Side-chain replacements in a minibinder against acetyltransferase YpeA

The target was the clostridial acetyltransferase YpeA: MIIRQMDINDYEEILKLWTEVPNVESNQLQSKDKLERFLRKNSSYNLVCQVNNKIIGTLLCGSDGQRAHIYHLAIREDYRSKETESYMINELIRKLKKDGVEECSLFVRDYNYEEQDFWITEGWKESRELLIFSRKL

The starting binder was: MSAVEAALAFVRRRLRARRRYVARRGRRPSRSERSRFLVDLLQGALDVFIEVDGDFSDWFNIVEEVLRAL

Backbone model:
Amino acid sequence: MIIRQMDINDYEEILKLWTEVPNVESNQLQSKDKLERFLRKNSSYNLVCQVNNKIIGTLLCGSDGQRAHIYHLAIREDYRSKETESYMINELIRKLKKDGVEECSLFVRDYNYEEQDFWITEGWKESRELLIFSRKL
Amino acid sequence: MSAVEAALAFVRRRLRARRRYVARRGRRPSRSERSRFLVDLLQGALDVFIEVDGDFSDWFNIVEEVLRAL
């Protein structure tokens, strides 16, 4: 299992993954031109997960240098596990900590109790005002 | 229109619609209903922001402005 920075040359394989994952919410980056512009603006925190030289997961994250937000996390169904998600998230956290980013957040739907439980188990806290999960780094 | 302006225009439209809905309904929304609306609002604003090539250096200022408006 290899976690590395996403590159625009990954586009065809990433698009295939995103069409196969049934619950990929709100992804405005399915055009190659838009993804390329996003990667240029947010170059450090966009990751792919590879197994046997195949991309099986993607994570998109943006930052202002002080705070970061996970916009998208998708893992192919047959590789979906708490271990796989944790590996990608831990690599992101390592990069953010190295760069001095102080907080990372994401949105979780209130009805998605399984996802909420996952993030809590991973050491994230629900914001009392927002149903936004965050972790001090 | 900038990505910040586009996102905030979306937010203002959704807040106006929400206030009318709440007023017409005649009961105060629950904590869960308010939280659901807020997450949907912020996610929608983020989608608009990214669609028009917004820079994440500006995103968290939008979040703070939305929270102050509520």

All structures and binding outcomes here were predicted, and none was measured.

1. L46R replaced a leucine in the binder's second helix that lay against target Tyr71. When it was introduced, predicted binding was greatly weakened. No reliable complex emerged, suggesting that this background could not accommodate a charge beside the aromatic ring.

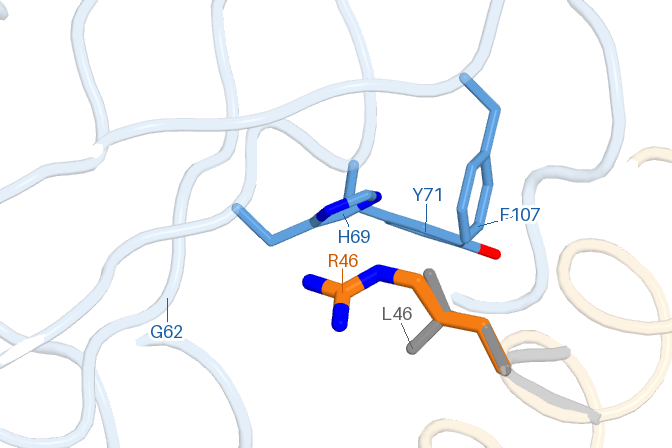
L46R overlaid on the earlier pose near target His69, Tyr71 and Phe107, with the old side chain gray, the new one orange and target residues blue. Here and below, any dashes link polar atoms that lie close in one sampled model; the text goes by what most predictions agree on, which may be fewer bonds.

2. F60W enlarged a third-helix ring resting on target Arg67, Ala68 and His69. Once it was introduced, the modelled interaction persisted essentially unaltered. Tryptophan also reached target Asp64, and binder Asp53 gained a salt bridge to target Lys41, but binder Glu64 lost its bridge to Arg67. These changes may have cancelled, and phenylalanine stayed.

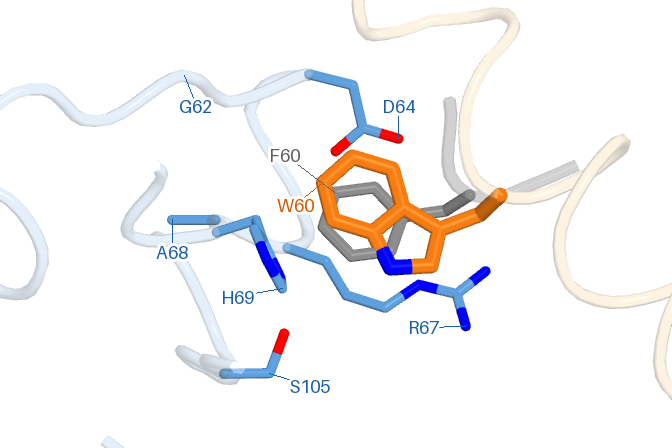
F60W beside target Asp64, Arg67, Ala68 and His69.

3. V52N altered a second-helix valine with no lasting target contact. Given this replacement, the variant was expected to surpass the best design so far, and it was carried forward. Asparagine made no steady contact either. Binder Ser35 gained a hydrogen bond to the backbone of target Glu129, but the contacts did not explain this distant effect.

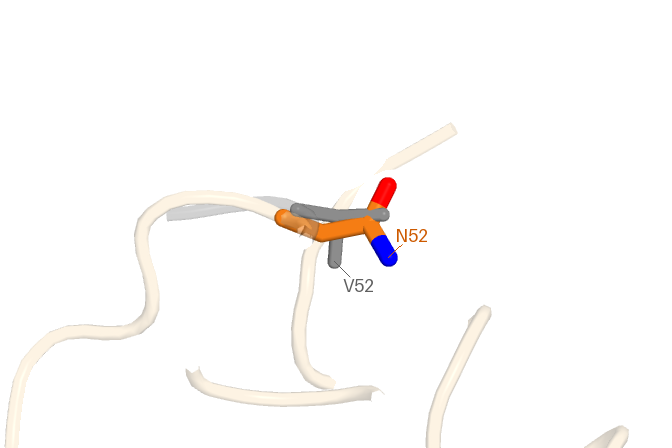
V52N, with no target residue close enough to draw.

4. S32R/L46R/D53G changed a second-helix serine grazing target Asp110, the leucine on Tyr71, and a loop aspartate that paired with target Arg37 and hydrogen-bonded through its backbone to Lys41. With these, the binder was expected to bind far less tightly. No dependable pose formed, possibly because Arg46 was again poorly accommodated.

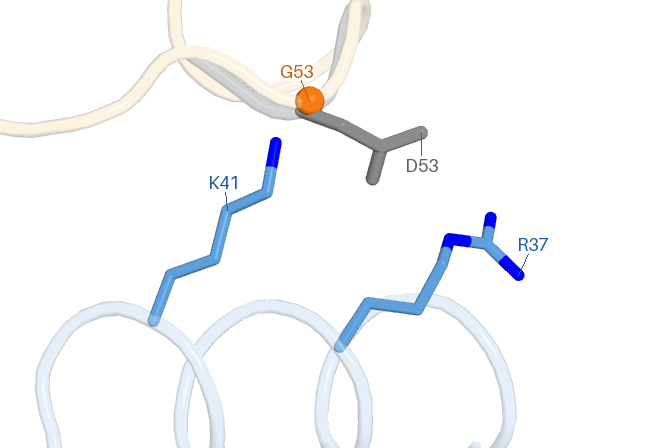
D53G overlaid on the earlier pose near target Arg37 and Lys41.

5. S32R/Q43I/L46R/D53G repeated those replacements and also changed a second-helix glutamine lying on target Phe107. With this set, the binder likely ranked above the best design so far, and all four were kept. Binder Ile43 packed against Phe107 and Arg109, Arg46 hydrogen-bonded to His69 while resting on Tyr71, and Arg32 paired with Asp110. Gly53 surrendered target Arg37, but the backbones of binder Gly54 and Phe56 bonded to Asn42; binder Ser35 and Val39 lost contacts. Only Q43I separated this trial from the previous one, so its nonpolar packing probably enabled the combination.

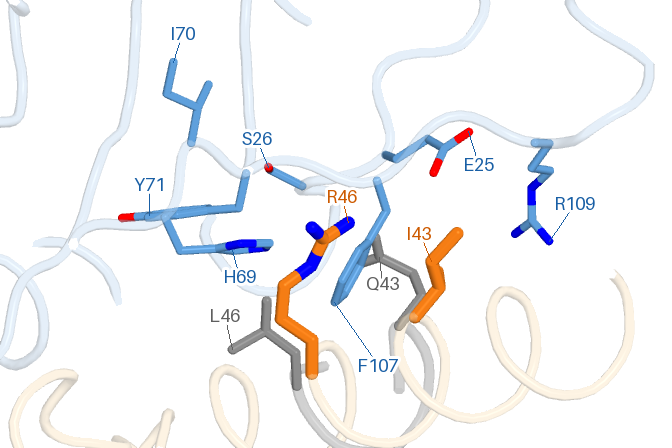
L46R and Q43I near target His69, Tyr71, Phe107 and Arg109.

6. R31F/I43T/D55E/E64K changed binder Arg31, which brushed target Leu131; Ile43, on Phe107 and Arg109; loop residue Asp55, on Lys41; and Glu64, paired with Arg67. When these were introduced, predicted binding was severely weakened, with no credible pose. Reduced nonpolar surface at position 43 and charge repulsion at 64 were both plausible causes.

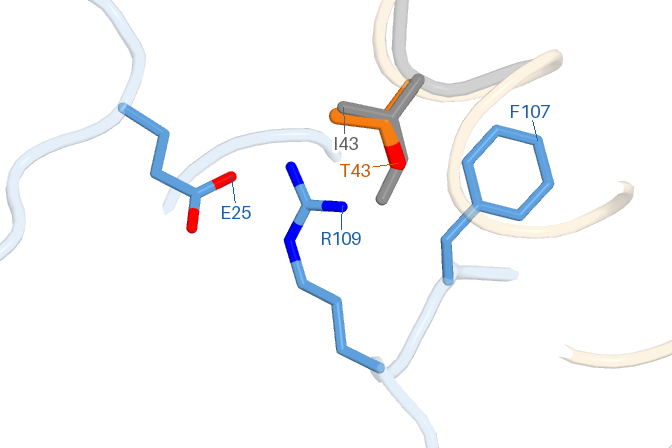
I43T overlaid on the earlier pose near target Glu25, Phe107 and Arg109.

7. I43K alone replaced the isoleucine against target Phe107 and Arg109. Once it was introduced, the computed interaction weakened sharply, and the binder could not be placed reliably. Lysine presumably traded compact hydrophobic packing for a positive charge beside Arg109.

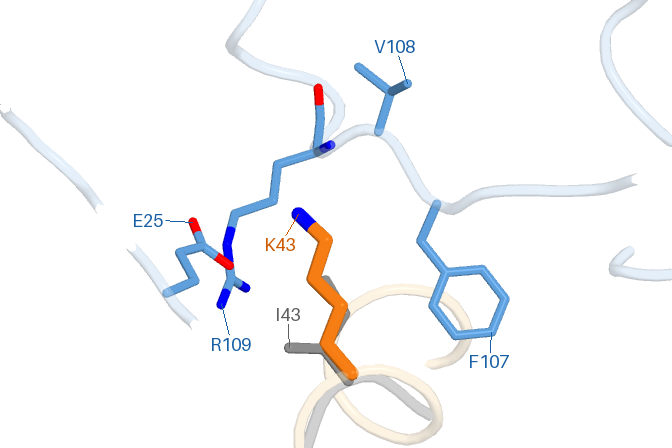
I43K overlaid on the earlier pose near target Phe107 and Arg109.

8. R31Q/R36Y/S57N changed the arginine brushing target Leu131, a second-helix arginine paired with Asp110, and a third-helix serine grazing Ser63 and Asp64. Given these, the variant was expected to fall far short of the best design so far. The pose shifted: binder Tyr36 lay on target Tyr111, while Gln31 and Asn57 held no steady contact. Losing the Asp110 salt bridge may have removed an anchor.

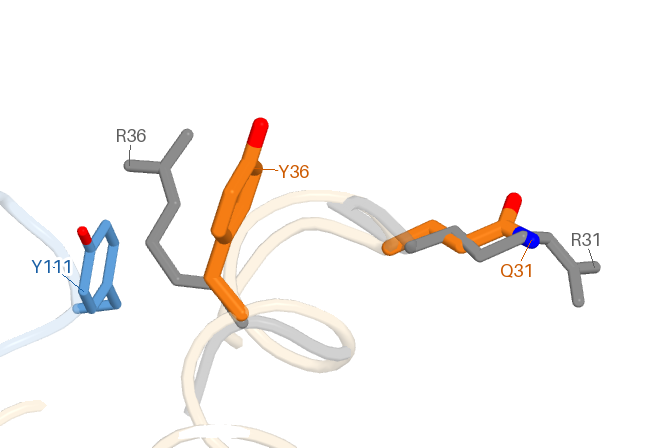
R36Y and R31Q with target Tyr111, the old binder overlaid on the new pose.

9. A6R altered a first-helix alanine without steady target contact. With it, the binder was expected to bind about as tightly. Arginine likewise found no partner, which probably explained the indifference, and it was not kept.

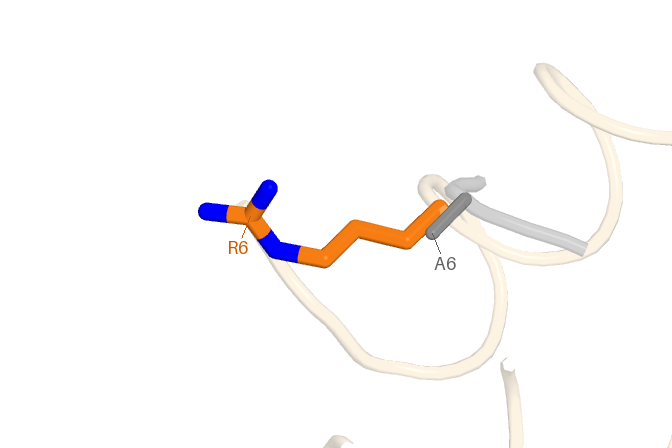
A6R, with no target residue within drawing range.

10. R34K/I43N/E64R changed a second-helix arginine on target Ile132, the isoleucine on Phe107 and Arg109, and the glutamate paired with Arg67. With these, the binder likely ranked far below the best design so far. No trustworthy complex appeared. Polar Asn43 may have packed poorly, and binder Arg64 may have repelled target Arg67.

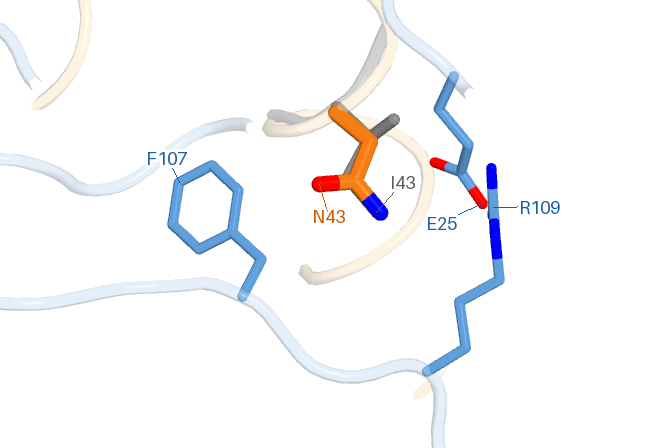
I43N overlaid on the earlier pose near target Phe107 and Arg109.

11. D47E/D55P/S57A/F60V changed a second-helix aspartate hydrogen-bonded to target Gln28, the aspartate on Lys41, the serine near Ser63 and Asp64, and the ring on Arg67, Ala68 and His69. When these were introduced, predicted binding dropped steeply and the pose became uncertain. Valine may have underfilled the ring's site, or proline distorted the binder's loop.

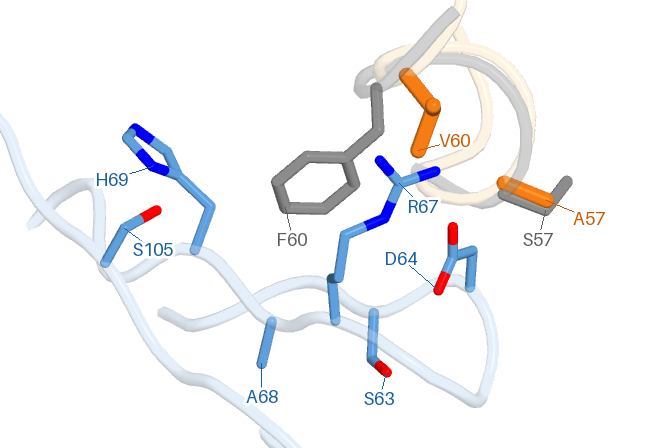
F60V and S57A overlaid on the earlier pose near target Ser63, Asp64, Arg67 and His69.

12. R36D/R46L/L70A changed the arginine paired with target Asp110, the arginine on His69 and Tyr71, and the terminal leucine grazing Ile132 and Phe133. Once these were introduced, the modelled interaction weakened greatly. Binder Asp36 faced the like charge of Asp110, Leu46 kept Tyr71 but lacked the His69 hydrogen bond, and Ala70 made no steady contact. Repulsion probably contributed, though it was not isolated.

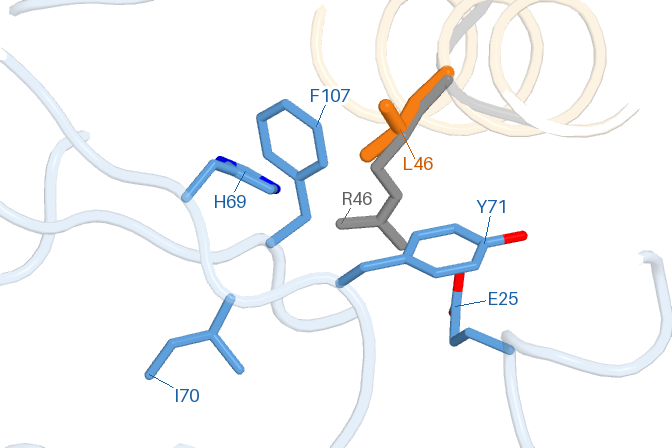
R46L near target His69, Tyr71 and Phe107.

13. Y21R/S35R/W59F changed a first-helix tyrosine without steady contact, a second-helix serine grazing target Ile132, and a third-helix tryptophan on His69 and Phe107. Given these, the variant was expected to surpass the best design so far, and all three were retained. Binder Arg35 paired with Glu126, bonded to the Glu129 backbone and packed on Glu129 and Leu131, while Arg31 gained a salt bridge to Glu129. Phe59 preserved the tryptophan's contacts, and Arg21 made none. Charge complementarity with this acidic patch was a likely reason, although no replacement was tested alone.

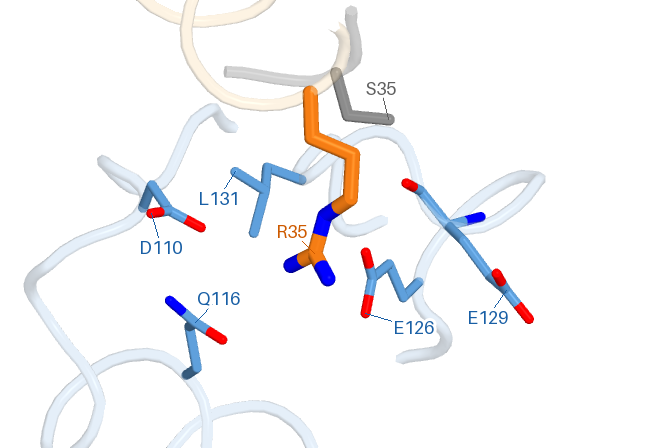
S35R among target Glu126, Glu129 and Leu131.

14. R31N/R36E/I43Q changed the arginines paired with target Glu129 and Asp110, and the isoleucine on Phe107 and Arg109. With these, the binder was expected to bind much less tightly. Binder Asn31 lost its partner, and Glu36 put a negative charge near Asp110. Gln43 still touched Phe107 and hydrogen-bonded to Arg109, apparently too little compensation for two lost salt bridges.

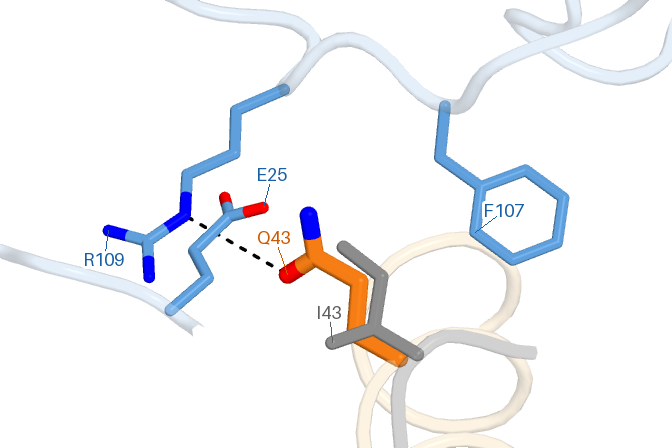
I43Q near target Glu25, Phe107 and Arg109.

15. R46E/D47E/G53V/F56L changed binder Arg46, on target His69, Tyr71 and Phe107; Asp47, on Gln28; Gly53, bonded to Lys41; and third-helix Phe56, among Phe38, Asn42, Gly62, Ser63 and His69. With these, the binder likely ranked far below the best design so far. Yet binder Glu46 kept the same partners, Glu47 paired with Arg109, and Val53 added packing. Leu56 exchanged target Ser63 and His69 for Tyr71, perhaps fitting less well, but the contacts gave no clear explanation.

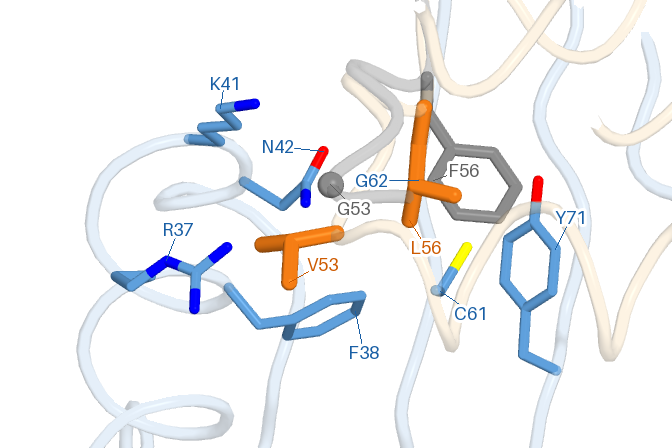
F56L and G53V near target Arg37, Phe38, Lys41, Asn42 and Tyr71.

16. D40W/I43M/R46Y/F60R changed a second-helix aspartate paired with target Arg109, the isoleucine and arginine sharing Phe107, and the ring spanning Asp64, Arg67, Ala68 and His69. When these were introduced, predicted binding was greatly weakened, leaving no reliable pose. Crowding around Phe107, or binder Arg60 approaching target Arg67, might have been responsible.

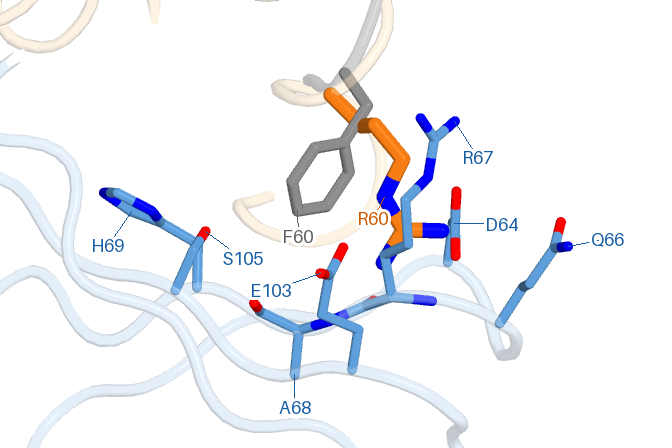
F60R overlaid on the earlier pose near target Asp64, Arg67 and His69.

17. L38M/L42F/F56L/E64K changed second-helix leucines on target Leu130 and on Phe107 and Ile132, the ring beside Phe38, and the glutamate paired with Arg67. Once these were introduced, the computed interaction weakened drastically, and no convincing complex formed. Reshaped hydrophobic packing and the charge reversal could each have contributed.

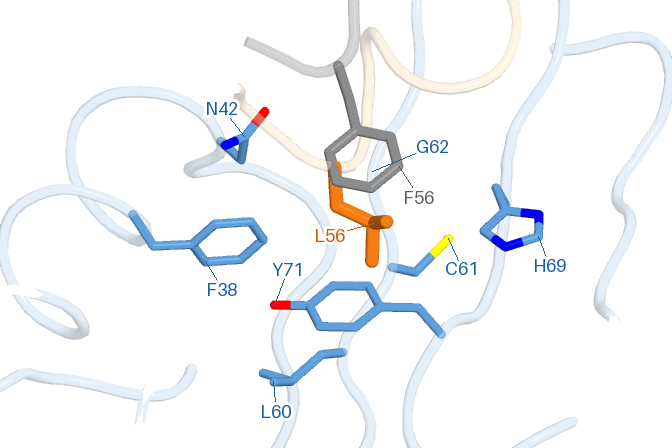
F56L overlaid on the earlier pose near target Phe38, Asn42, Gly62 and His69.

18. R35K/D40S/E51Q changed three second-helix residues that formed salt bridges with target Glu126, Arg109 and Lys34, respectively. Given these, the variant was expected to fall short of the best design so far. Binder Lys35 retained Glu126 but lost Glu129 and Leu131, Ser40 had no steady partner, and Gln51 merely rested on Gln28. Binder Arg32 also lost its bridge to Asp110. The thinner charge network probably accounted for the decline.

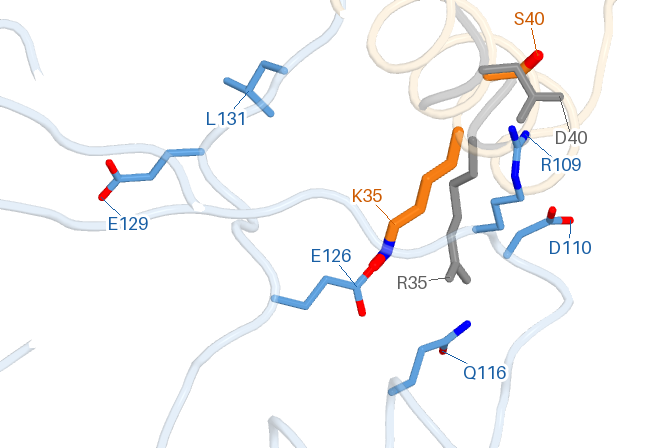
R35K and D40S near target Arg109, Glu126, Glu129 and Leu131.

The best design overall came from trial 13, carried Y21R/S32R/S35R/Q43I/L46R/V52N/D53G/W59F, and was predicted to bind far better than the start: MSAVEAALAFVRRRLRARRRRVARRGRRPSRRERRRFLVDLLIGARDVFIENGGDFSDFFNIVEEVLRAL

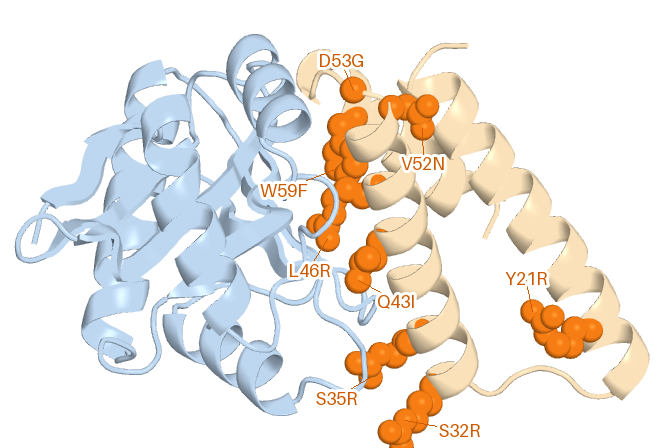
The final complex, with the target pale blue, the binder pale orange and side chains differing from the start as orange spheres.

The predictions favored a nonpolar center on the binder: Ile43, Leu42 and Phe59 against target Phe107, Leu38 and Val39 against Leu130 and Leu131, Ile50 against Leu29 and Tyr71, and aromatic rings at 56 and 60 flanking His69. Binder Arg46 suited His69 and Tyr71 only in designs that also had Ile43. A glycine-containing loop offered backbone hydrogen bonds to target Lys41 and Asn42.

Around this center, the predictions favored matched charges: binder arginines at 31, 32, 35 and 36 for target Asp110, Glu126 and Glu129, and acidic residues at 40, 51 and 64 for Arg109, Lys34 and Arg67. They argued most directly against lysine at 43. On the weaker evidence of combined replacements, they also disfavored other departures from Ile43, acids at 36, positive charges at 64, and loss of the rings at 56 and 60.